The starting design was a nanobody that lay across helices, strands and loops of its target, the ribonuclease P protein component from sulfur-oxidizing symbionts.

Target sequence: MIIKPFRRTQRLLTAADYQRVFKKPLRSVDSSFMVLARKNSGGCARLGLAIAKKQLKRAVDRNRVKRVIRESFRQQAELLQGYDFVVLARRDTQQHNNDKLTASLERHWRKLTQPASNQPDKTNTDHQRS

Starting nanobody: EVQLVESGGGLVQPGGSLTLSCAASGFIFDIFLMAWYRQAPGKKRELVAGILNSGRIFYMDSVKGRFTISRDNAKNSVYLQMNSLRAEDTAVYYCATLTPTEGGVGTVTEEDYLWGQGTLVTVSS

Folding the sequences together gives this model.
């Protein structure tokens, strides 16, 4: 059993952190999630969550979904280095079981970190190399 | 589909206050971010404040402490309370949201947002 902590340094914490992601993100969308990504200069991957009470009214449902996202992120943290992510719920998030949610996240992580989709010369998102 | 209607713009003296409203209708479940942008004459549109569907809020630095964004979920409305207004706050203010568009991975630009018609705020003596 391997325990991979979700540390404070792996969280988007400030309004400026979120604003930077929302200004010019890469986007991947399916019926389970919308995931936004932006390159960072800090090296480690960071995660922010936008799981609305209006979308998932019961706290147990929100906590389940947040746990699934955090666990998927922790398991992939080395692959995800150099990016900040925001994960947003979709209308079907609550309806999907944990395996389906995990599969969706793994597809999003892969798509958002593929070299062809992350050409940094078009935006101000490439701070980590300049 | 989502429609956005702004209101509340007008003429106000420096130091004054104004409240902008944005009402959303249609498929409101897919509204992830409600944001206020502004565009002053001769300048590019800039993000002023935003509120995520989760309730997380962010502001541009120059409006922190003066502007407050809030949401009324029962009315599907977002508000921007603007206090201590300055001449530099004069602009057309736009309500905007990022809608989910399925497809391949892509960089989000202003064309991926849904925009309201805008409401003019003038701060003048």
């Amino acid at each position: 059993m391997i325990i991979k902590p979700f540390r404070r340094t792996q969280r988007l914490l400030t309004a400026a952190d979120y604003q930077r992601v929302f200004k010019k993100p890469l986007r991947s969308v399916d019926s389970s999630f919308m995931v936004l990504a932006r390159k960072n200069s800090g090296g480690c991957a960071r995660l922010g969550l936008a799981i609305a009470k209006k979308q998932l009214k019961r706290a147990v449902d929100r906590n389940r979904v947040k746990r699934v996202i955090r666990e998927s992120f922790r398991q992939q943290a080395e692959l995800l280095q150099g990016y900040d992510f925001v994960v947003l719920a979709r209308r079907d998030t609550q309806q999907h079981n944990n395996d389906k949610l995990t599969a969706s996240l793994e597809r999003h992580w892969r798509k958002l970190t593929q070299p062809a989709s992350n050409q940094p010369d078009k935006t101000n998102t490439d701070h980590q190399r300049s | 589909e989502v429609q956005l209607v702004e209101s509340g713009g007008g003429l106000v003296q420096p130091g004054g206050s104004l409240t902008l409203s944005c009402a959303a209708s249609g498929f409101i479940f897919d509204i992830f971010l409600m944001a206020w942008y502004r565009q002053a004459p001769g300048k590019k549109r800039e993000l002023v404040a935003g509120i995520l569907n989760s309730g997380r809020i962010f502001y541009m630095d120059s409006v922190k402490g003066r502007f407050t964004i809030s949401r009324d979920n029962a009315k599907n409305s977002v508000y921007l309370q603007m206090n201590s207004l300055r001449a530099e706050d004069t602009a057309v203010y736009y309500c905007a949201t990022l809608t989910p568009t399925e497809g391949g991975v892509g960089t989000v630009t202003e064309e991926d947002y849904l925009w309201g018609q805008g409401t003019l705020v003038t701060v003048s003596s």

Residues are numbered sequentially along each chain, not by an antibody scheme. In the binder's CDR1, Phe29 and Asp30 met target Arg90 and Arg91, while binder Leu33, Leu52 and Phe58 gathered around target Phe22. CDR3 followed the target segment from Pro25 to Ser28, making backbone hydrogen bonds and a salt bridge from binder Asp112 to target Arg27. All structures and effects on binding were judged from computer models of the interface, and none was measured.

## Design 1: p.Thr101Arg

The CDR3 substitution p.Thr101Arg left predicted binding essentially unchanged. Threonine had only grazed target Arg27 and Val29, and arginine brought a positive charge near Arg27. Any repulsion apparently cost little, and the starting sequence remained the working design.

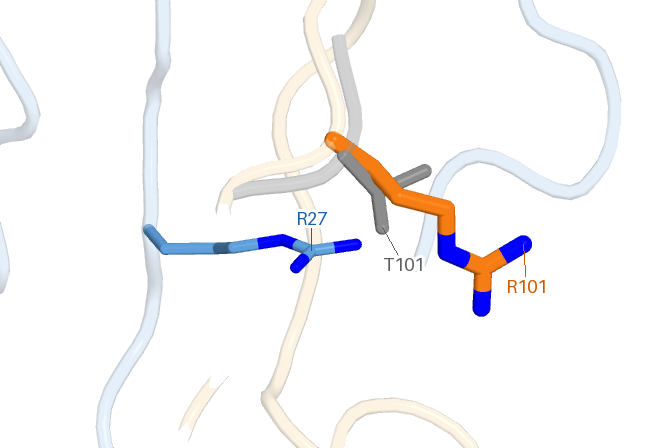
The p.Thr101Arg site beside target Arg27, with the old side chain in gray, the new one in orange and the target in blue. Here and below, any dashes link polar atoms that lie close in one sampled model; the description keeps to bonds found in a majority of the models.

## Design 2: p.Gly104Arg

With p.Gly104Arg, also in CDR3, the nanobody scored level with the working design. Glycine had made marginal contact with target Arg27, whereas arginine lay against it. The added packing may have been offset by the like charges. The substitution was not kept.

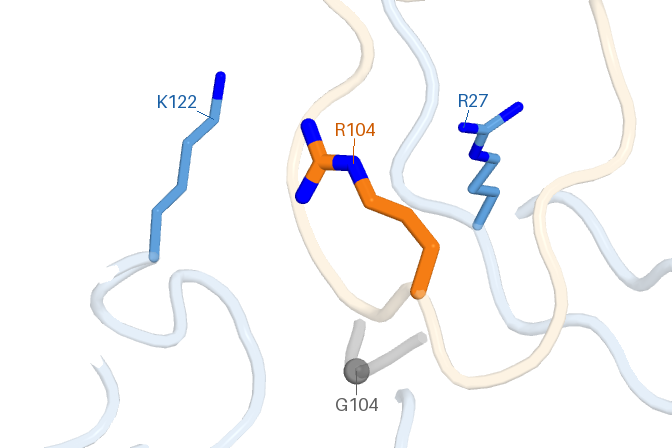
The p.Gly104Arg site with target Arg27 and Lys122.

## Design 3: p.Phe32Asn

In CDR1, p.Phe32Asn gave a better predicted binder. Phenylalanine had rested on target Met34 and Leu88. Asparagine kept the Leu88 contact and formed hydrogen bonds to target Gln55 and the backbone of Ala89, suggesting that a small amide suited this partly polar site better than an aromatic ring. This became the working design.

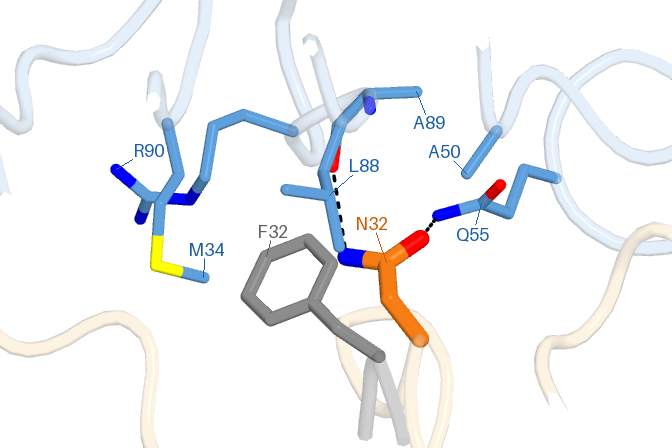
The p.Phe32Asn site among target Met34, Gln55, Leu88 and Ala89.

## Design 4: p.Gly106Arg

The predicted effect of p.Gly106Arg in CDR3 was positive. Arginine preserved the backbone hydrogen bond with target Arg27 and added packing against that residue, despite their shared charge. Elsewhere, binder Asp30 regained a salt bridge to target Arg91, and binder Leu47 and Val105 reached target Phe22 and Leu26, respectively. The benefit may therefore have been spread across the interface. Arg106 was carried forward.

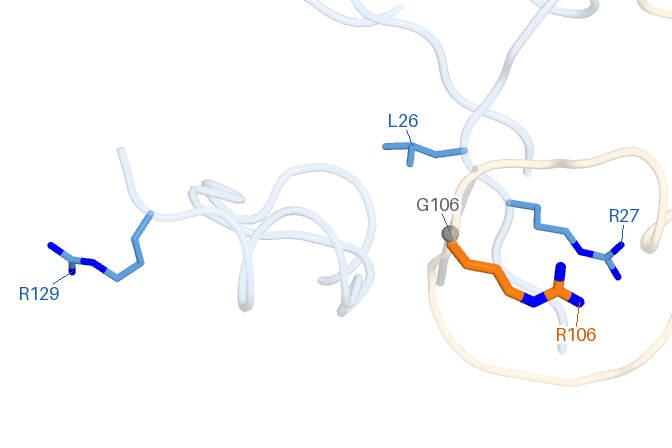
The p.Gly106Arg site with target Leu26, Arg27 and Arg129.

## Design 5: p.Leu33Met/p.Leu98Ile/p.Thr101Val

The combination p.Leu33Met/p.Leu98Ile/p.Thr101Val scored below the working design and was dropped. In CDR1, Met33 still touched target Phe22, and in CDR3, Val101 retained a backbone hydrogen bond to target Arg27. Binder residue 98 shifted from target Leu36 to Phe22 and Met34, while binder Leu47 lost Phe22. The new shapes may have disturbed the hydrophobic fit, but no single substitution could be blamed.

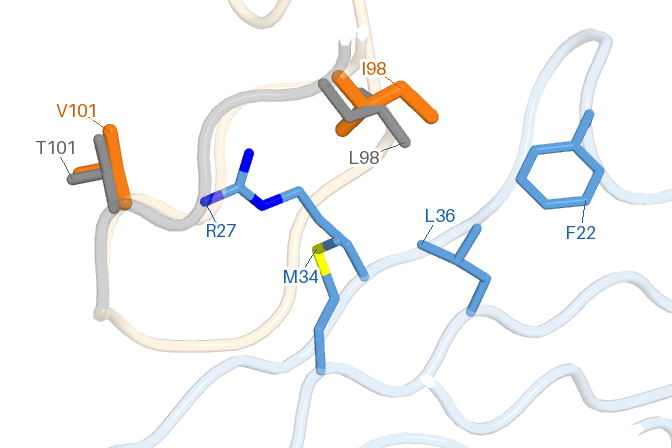
The p.Leu98Ile and p.Thr101Val sites with target Phe22, Arg27, Met34 and Leu36.

## Design 6: p.Thr99Arg/p.Gly104Arg

The CDR3 pair p.Thr99Arg/p.Gly104Arg was predicted to stabilize the complex and joined the working design. Residue 99 kept its backbone hydrogen bond to target Arg27. Arg104 reached target Gln119, whereas glycine had only brushed Arg27 and Ser28. Binder Leu98 and Val105 gained packing with target Arg27 and Ser28, respectively, although binder Asp30, Leu47 and Thr101 each lost an interaction.

A resettling of CDR3 was one plausible explanation. Arg104 alone had been neutral, but in a different background, so the gain could not be assigned to Arg99.

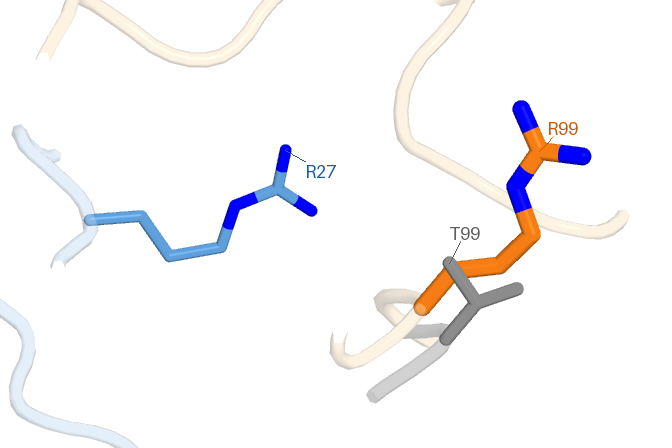
The p.Thr99Arg site beside target Arg27.

## Design 7: p.Tyr113Asn

Near the end of CDR3, p.Tyr113Asn produced a far poorer predicted binder. Tyrosine had only skimmed target Phe22 in the working design, and asparagine made no lasting contact, a local change too small to explain the result. However, binder Phe29 also lost its hold on target Gln55 and Arg90, while binder Leu47 and Leu98 found new contacts. The ring may thus have supported the binding orientation. Tyr113 was retained.

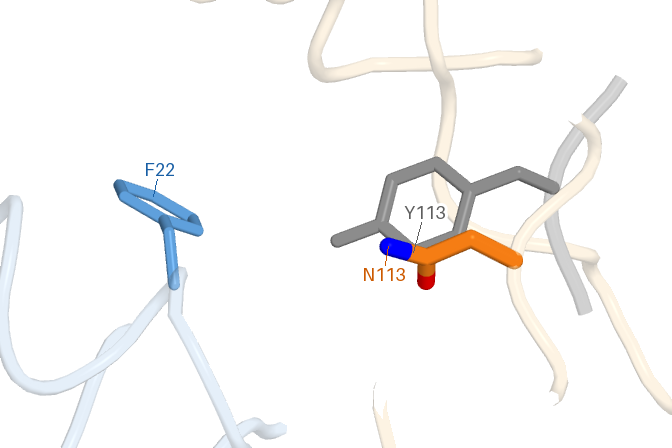
The p.Tyr113Asn site with target Phe22.

## Design 8: p.Phe29Asp/p.Thr101Arg

Together, p.Phe29Asp/p.Thr101Arg had a neutral predicted effect and were not adopted. Phe29 had lain against target Gln55, Arg90 and Arg91, with a backbone hydrogen bond to Gln55, whereas aspartate scarcely reached Gln55. Neighboring binder Asp30 perhaps compensated by packing against Arg90 and hydrogen bonding to the Arg91 backbone. Binder residue 101 stayed at the fringe of target Arg27 and Val29.

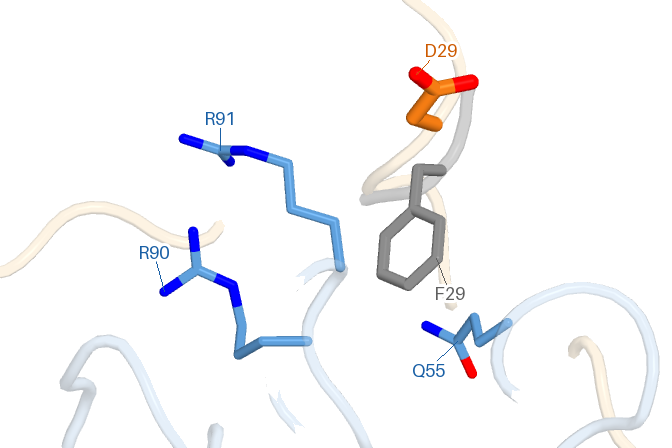
The p.Phe29Asp site with target Gln55, Arg90 and Arg91.

## Design 9: p.Val105Asp

The CDR3 substitution p.Val105Asp was predicted to destabilize the complex severely and was rejected. Valine had nestled against target Leu26, Ser28 and Lys111. The variant could not be placed reliably, so its contacts were unknown. The cost of stripping water from a carboxylate at a site suited to nonpolar packing was a possible cause.

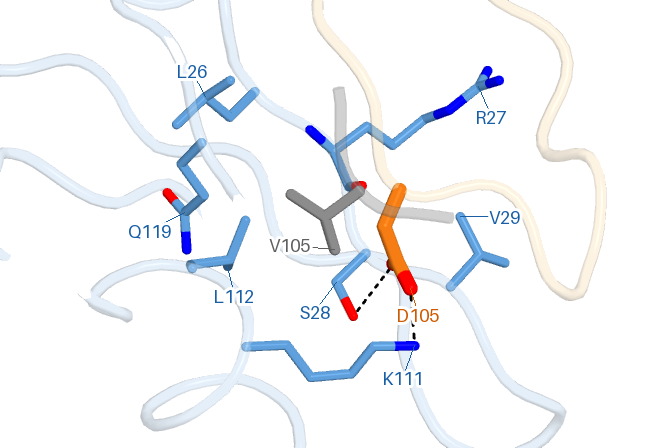
The p.Val105Asp site with target Leu26, Ser28, Lys111 and Leu112.

## Design 10: p.Val105Glu

At the same position, p.Val105Glu scored far below the working design. Glutamate still reached target Ser28 and Lys111 but lost Leu26, and binder Leu98 came away from target Arg27 and Met34. Both acids had fared badly despite the nearby lysine, suggesting that hydrophobic fit mattered more here than opposite charge. Val105 stayed.

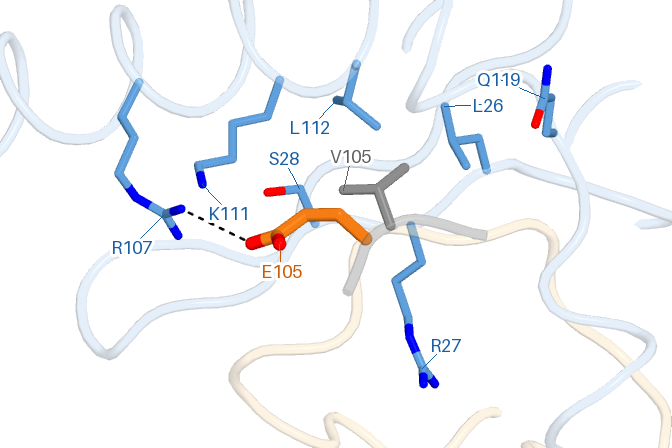
The p.Val105Glu site with target Leu26, Arg27, Ser28 and Lys111.

## Design 11: p.Ser54Thr/p.Ile57Lys/p.Arg106Gly

Predicted binding held steady with p.Ser54Thr/p.Ile57Lys/p.Arg106Gly, so the working design was unchanged. In CDR2, Thr54 added target Ala52 to the existing Ala50 contact, and binder residue 57 remained barely within reach of target Ala15. Restoring Gly106 removed a like charge near target Arg27 and gave a backbone hydrogen bond to it. Binder Glu102 gained a salt bridge to target Arg90, but binder Val105 and Thr107 lost packing. These changes may have cancelled out.

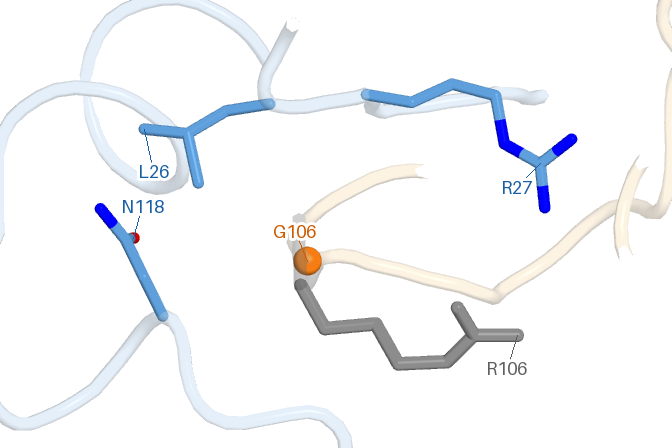
The p.Arg106Gly site with target Leu26, Arg27 and Asn118.

## Design 12: p.Phe29Asp/p.Ser54Thr/p.Glu110Asp

The set p.Phe29Asp/p.Ser54Thr/p.Glu110Asp scored above the working design and replaced it. Asp29 kept only target Arg91 among the ring's former partners, while binder Asp30 again gained contacts with target Arg90 and Arg91. With its extra methyl group, Thr54 spread from target Ala50 to Ile51 and Ala52 as well. CDR3 residue 110 made no steady contact before or after, and binder Asn32 lost its hydrogen bond to target Gln55.

An acidic CDR1 near target arginines and fuller CDR2 packing were both plausible benefits. Yet Asp29 and Thr54 had each appeared in a neutral combination, so the credit belonged to the set.

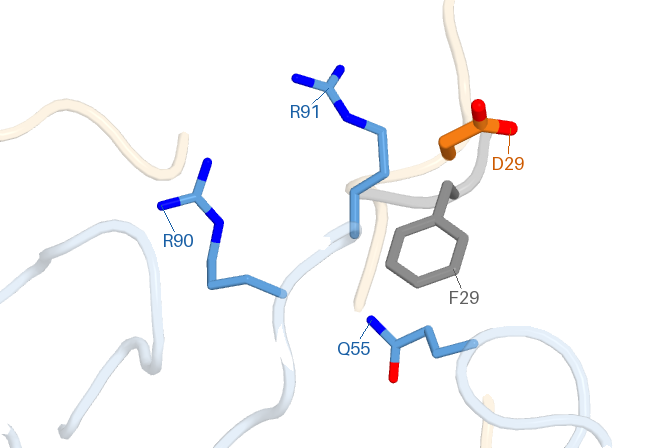
The p.Phe29Asp site beside target Gln55, Arg90 and Arg91.

## Design 13: p.Arg56Tyr/p.Arg99Glu/p.Thr101Tyr

For p.Arg56Tyr/p.Arg99Glu/p.Thr101Tyr, the predicted effect was negative, and none was kept. In CDR2, Tyr56 added target Thr14 and Ala15 to the Tyr18 contact. In CDR3, Glu99 preserved the backbone hydrogen bond to target Arg27, and Tyr101 remained peripheral. Binder Asn32 recovered its bond to target Gln55, while binder Leu98 lost target Arg27. These mixed changes did not clearly explain the decline.

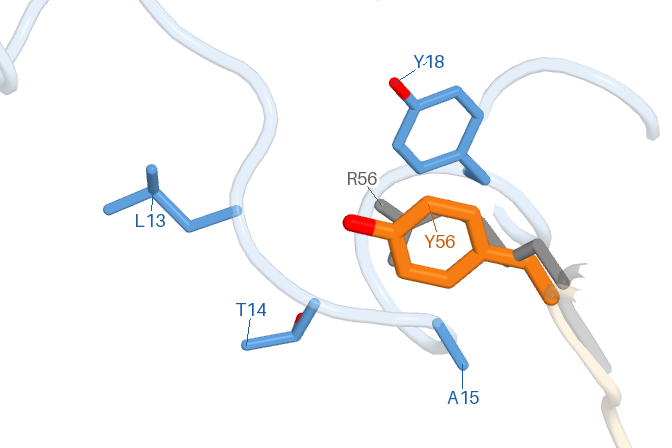
The p.Arg56Tyr site with target Leu13, Thr14, Ala15 and Tyr18.

## Design 14: p.Val108Ile

The conservative CDR3 substitution p.Val108Ile made neither a better nor a poorer predicted binder. Like valine, isoleucine hydrogen bonded through its backbone to target Pro25 and lay against Pro25 and Arg27. The extra carbon found no new partner, and binder Leu98 lost contact with Arg27. Valine was retained.

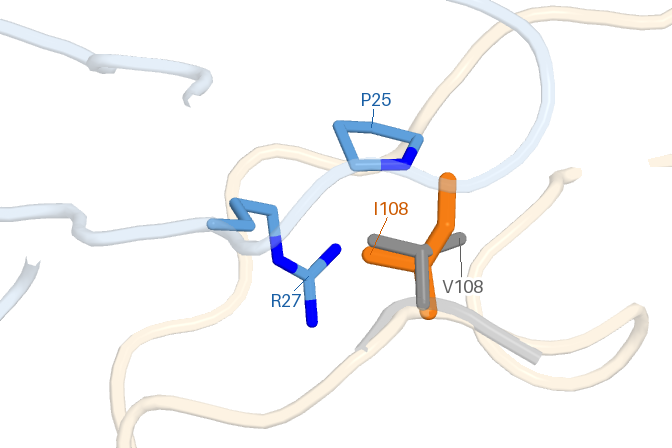
The p.Val108Ile site with target Pro25 and Arg27.

## Design 15: p.Pro100Ala

The nanobody carrying p.Pro100Ala scored about the same as the working design. Alanine maintained proline's contact with target Arg90 and also touched Met34, suggesting that CDR3 did not depend on the rigid ring here. The substitution was not carried forward.

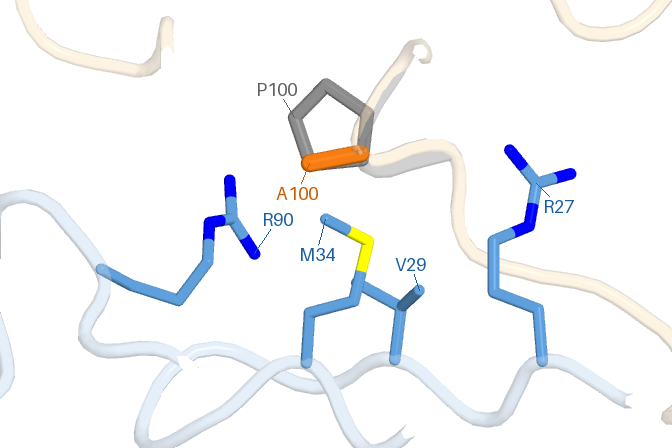
The p.Pro100Ala site with target Arg27, Val29, Met34 and Arg90.

## The final design and what the target favored

Design 12 was the best overall and a far better predicted binder than the start, with a confidently modelled interface. It carried p.Phe29Asp/p.Phe32Asn/p.Ser54Thr/p.Thr99Arg/p.Gly104Arg/p.Gly106Arg/p.Glu110Asp.

Final sequence: EVQLVESGGGLVQPGGSLTLSCAASGFIDDINLMAWYRQAPGKKRELVAGILNTGRIFYMDSVKGRFTISRDNAKNSVYLQMNSLRAEDTAVYYCATLRPTEGRVRTVTDEDYLWGQGTLVTVSS

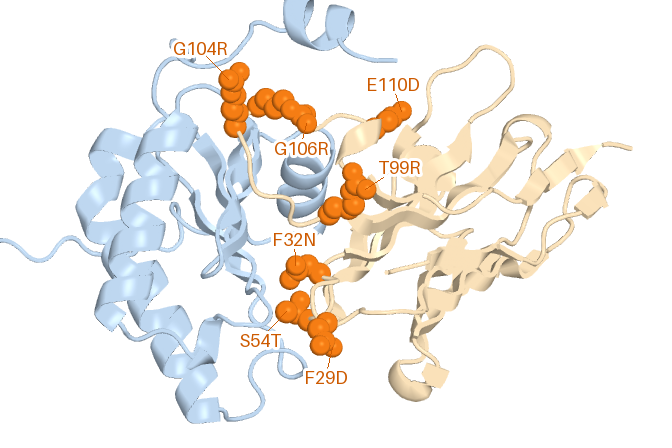
The whole final complex, with the target in pale blue, the binder in pale orange and the side chains that differ from the start as orange spheres.

The predictions favored a CDR3 that paired its backbone with target Pro25 and Arg27, supported by nonpolar Leu98, Val105 and Val108 and acidic Asp112. Arginine helped at binder position 106, and at 99 and 104 as a pair, despite the nearby target Arg27. Hydrophobic binder Leu33, Leu52 and Phe58 covered target Phe22. In CDR1, the models preferred a small hydrogen-bonding amide at position 32 and accommodated acids at 29 and 30 beside target Arg90 and Arg91. In CDR2, compact Thr54 fitted against target residues 50 to 52.

The predictions argued most strongly against an acid at binder position 105 and against exchanging Tyr113 for a small polar residue, however slight its direct contact. Binder positions 100, 101 and 108 tolerated the single substitutions tried, with no predicted gain.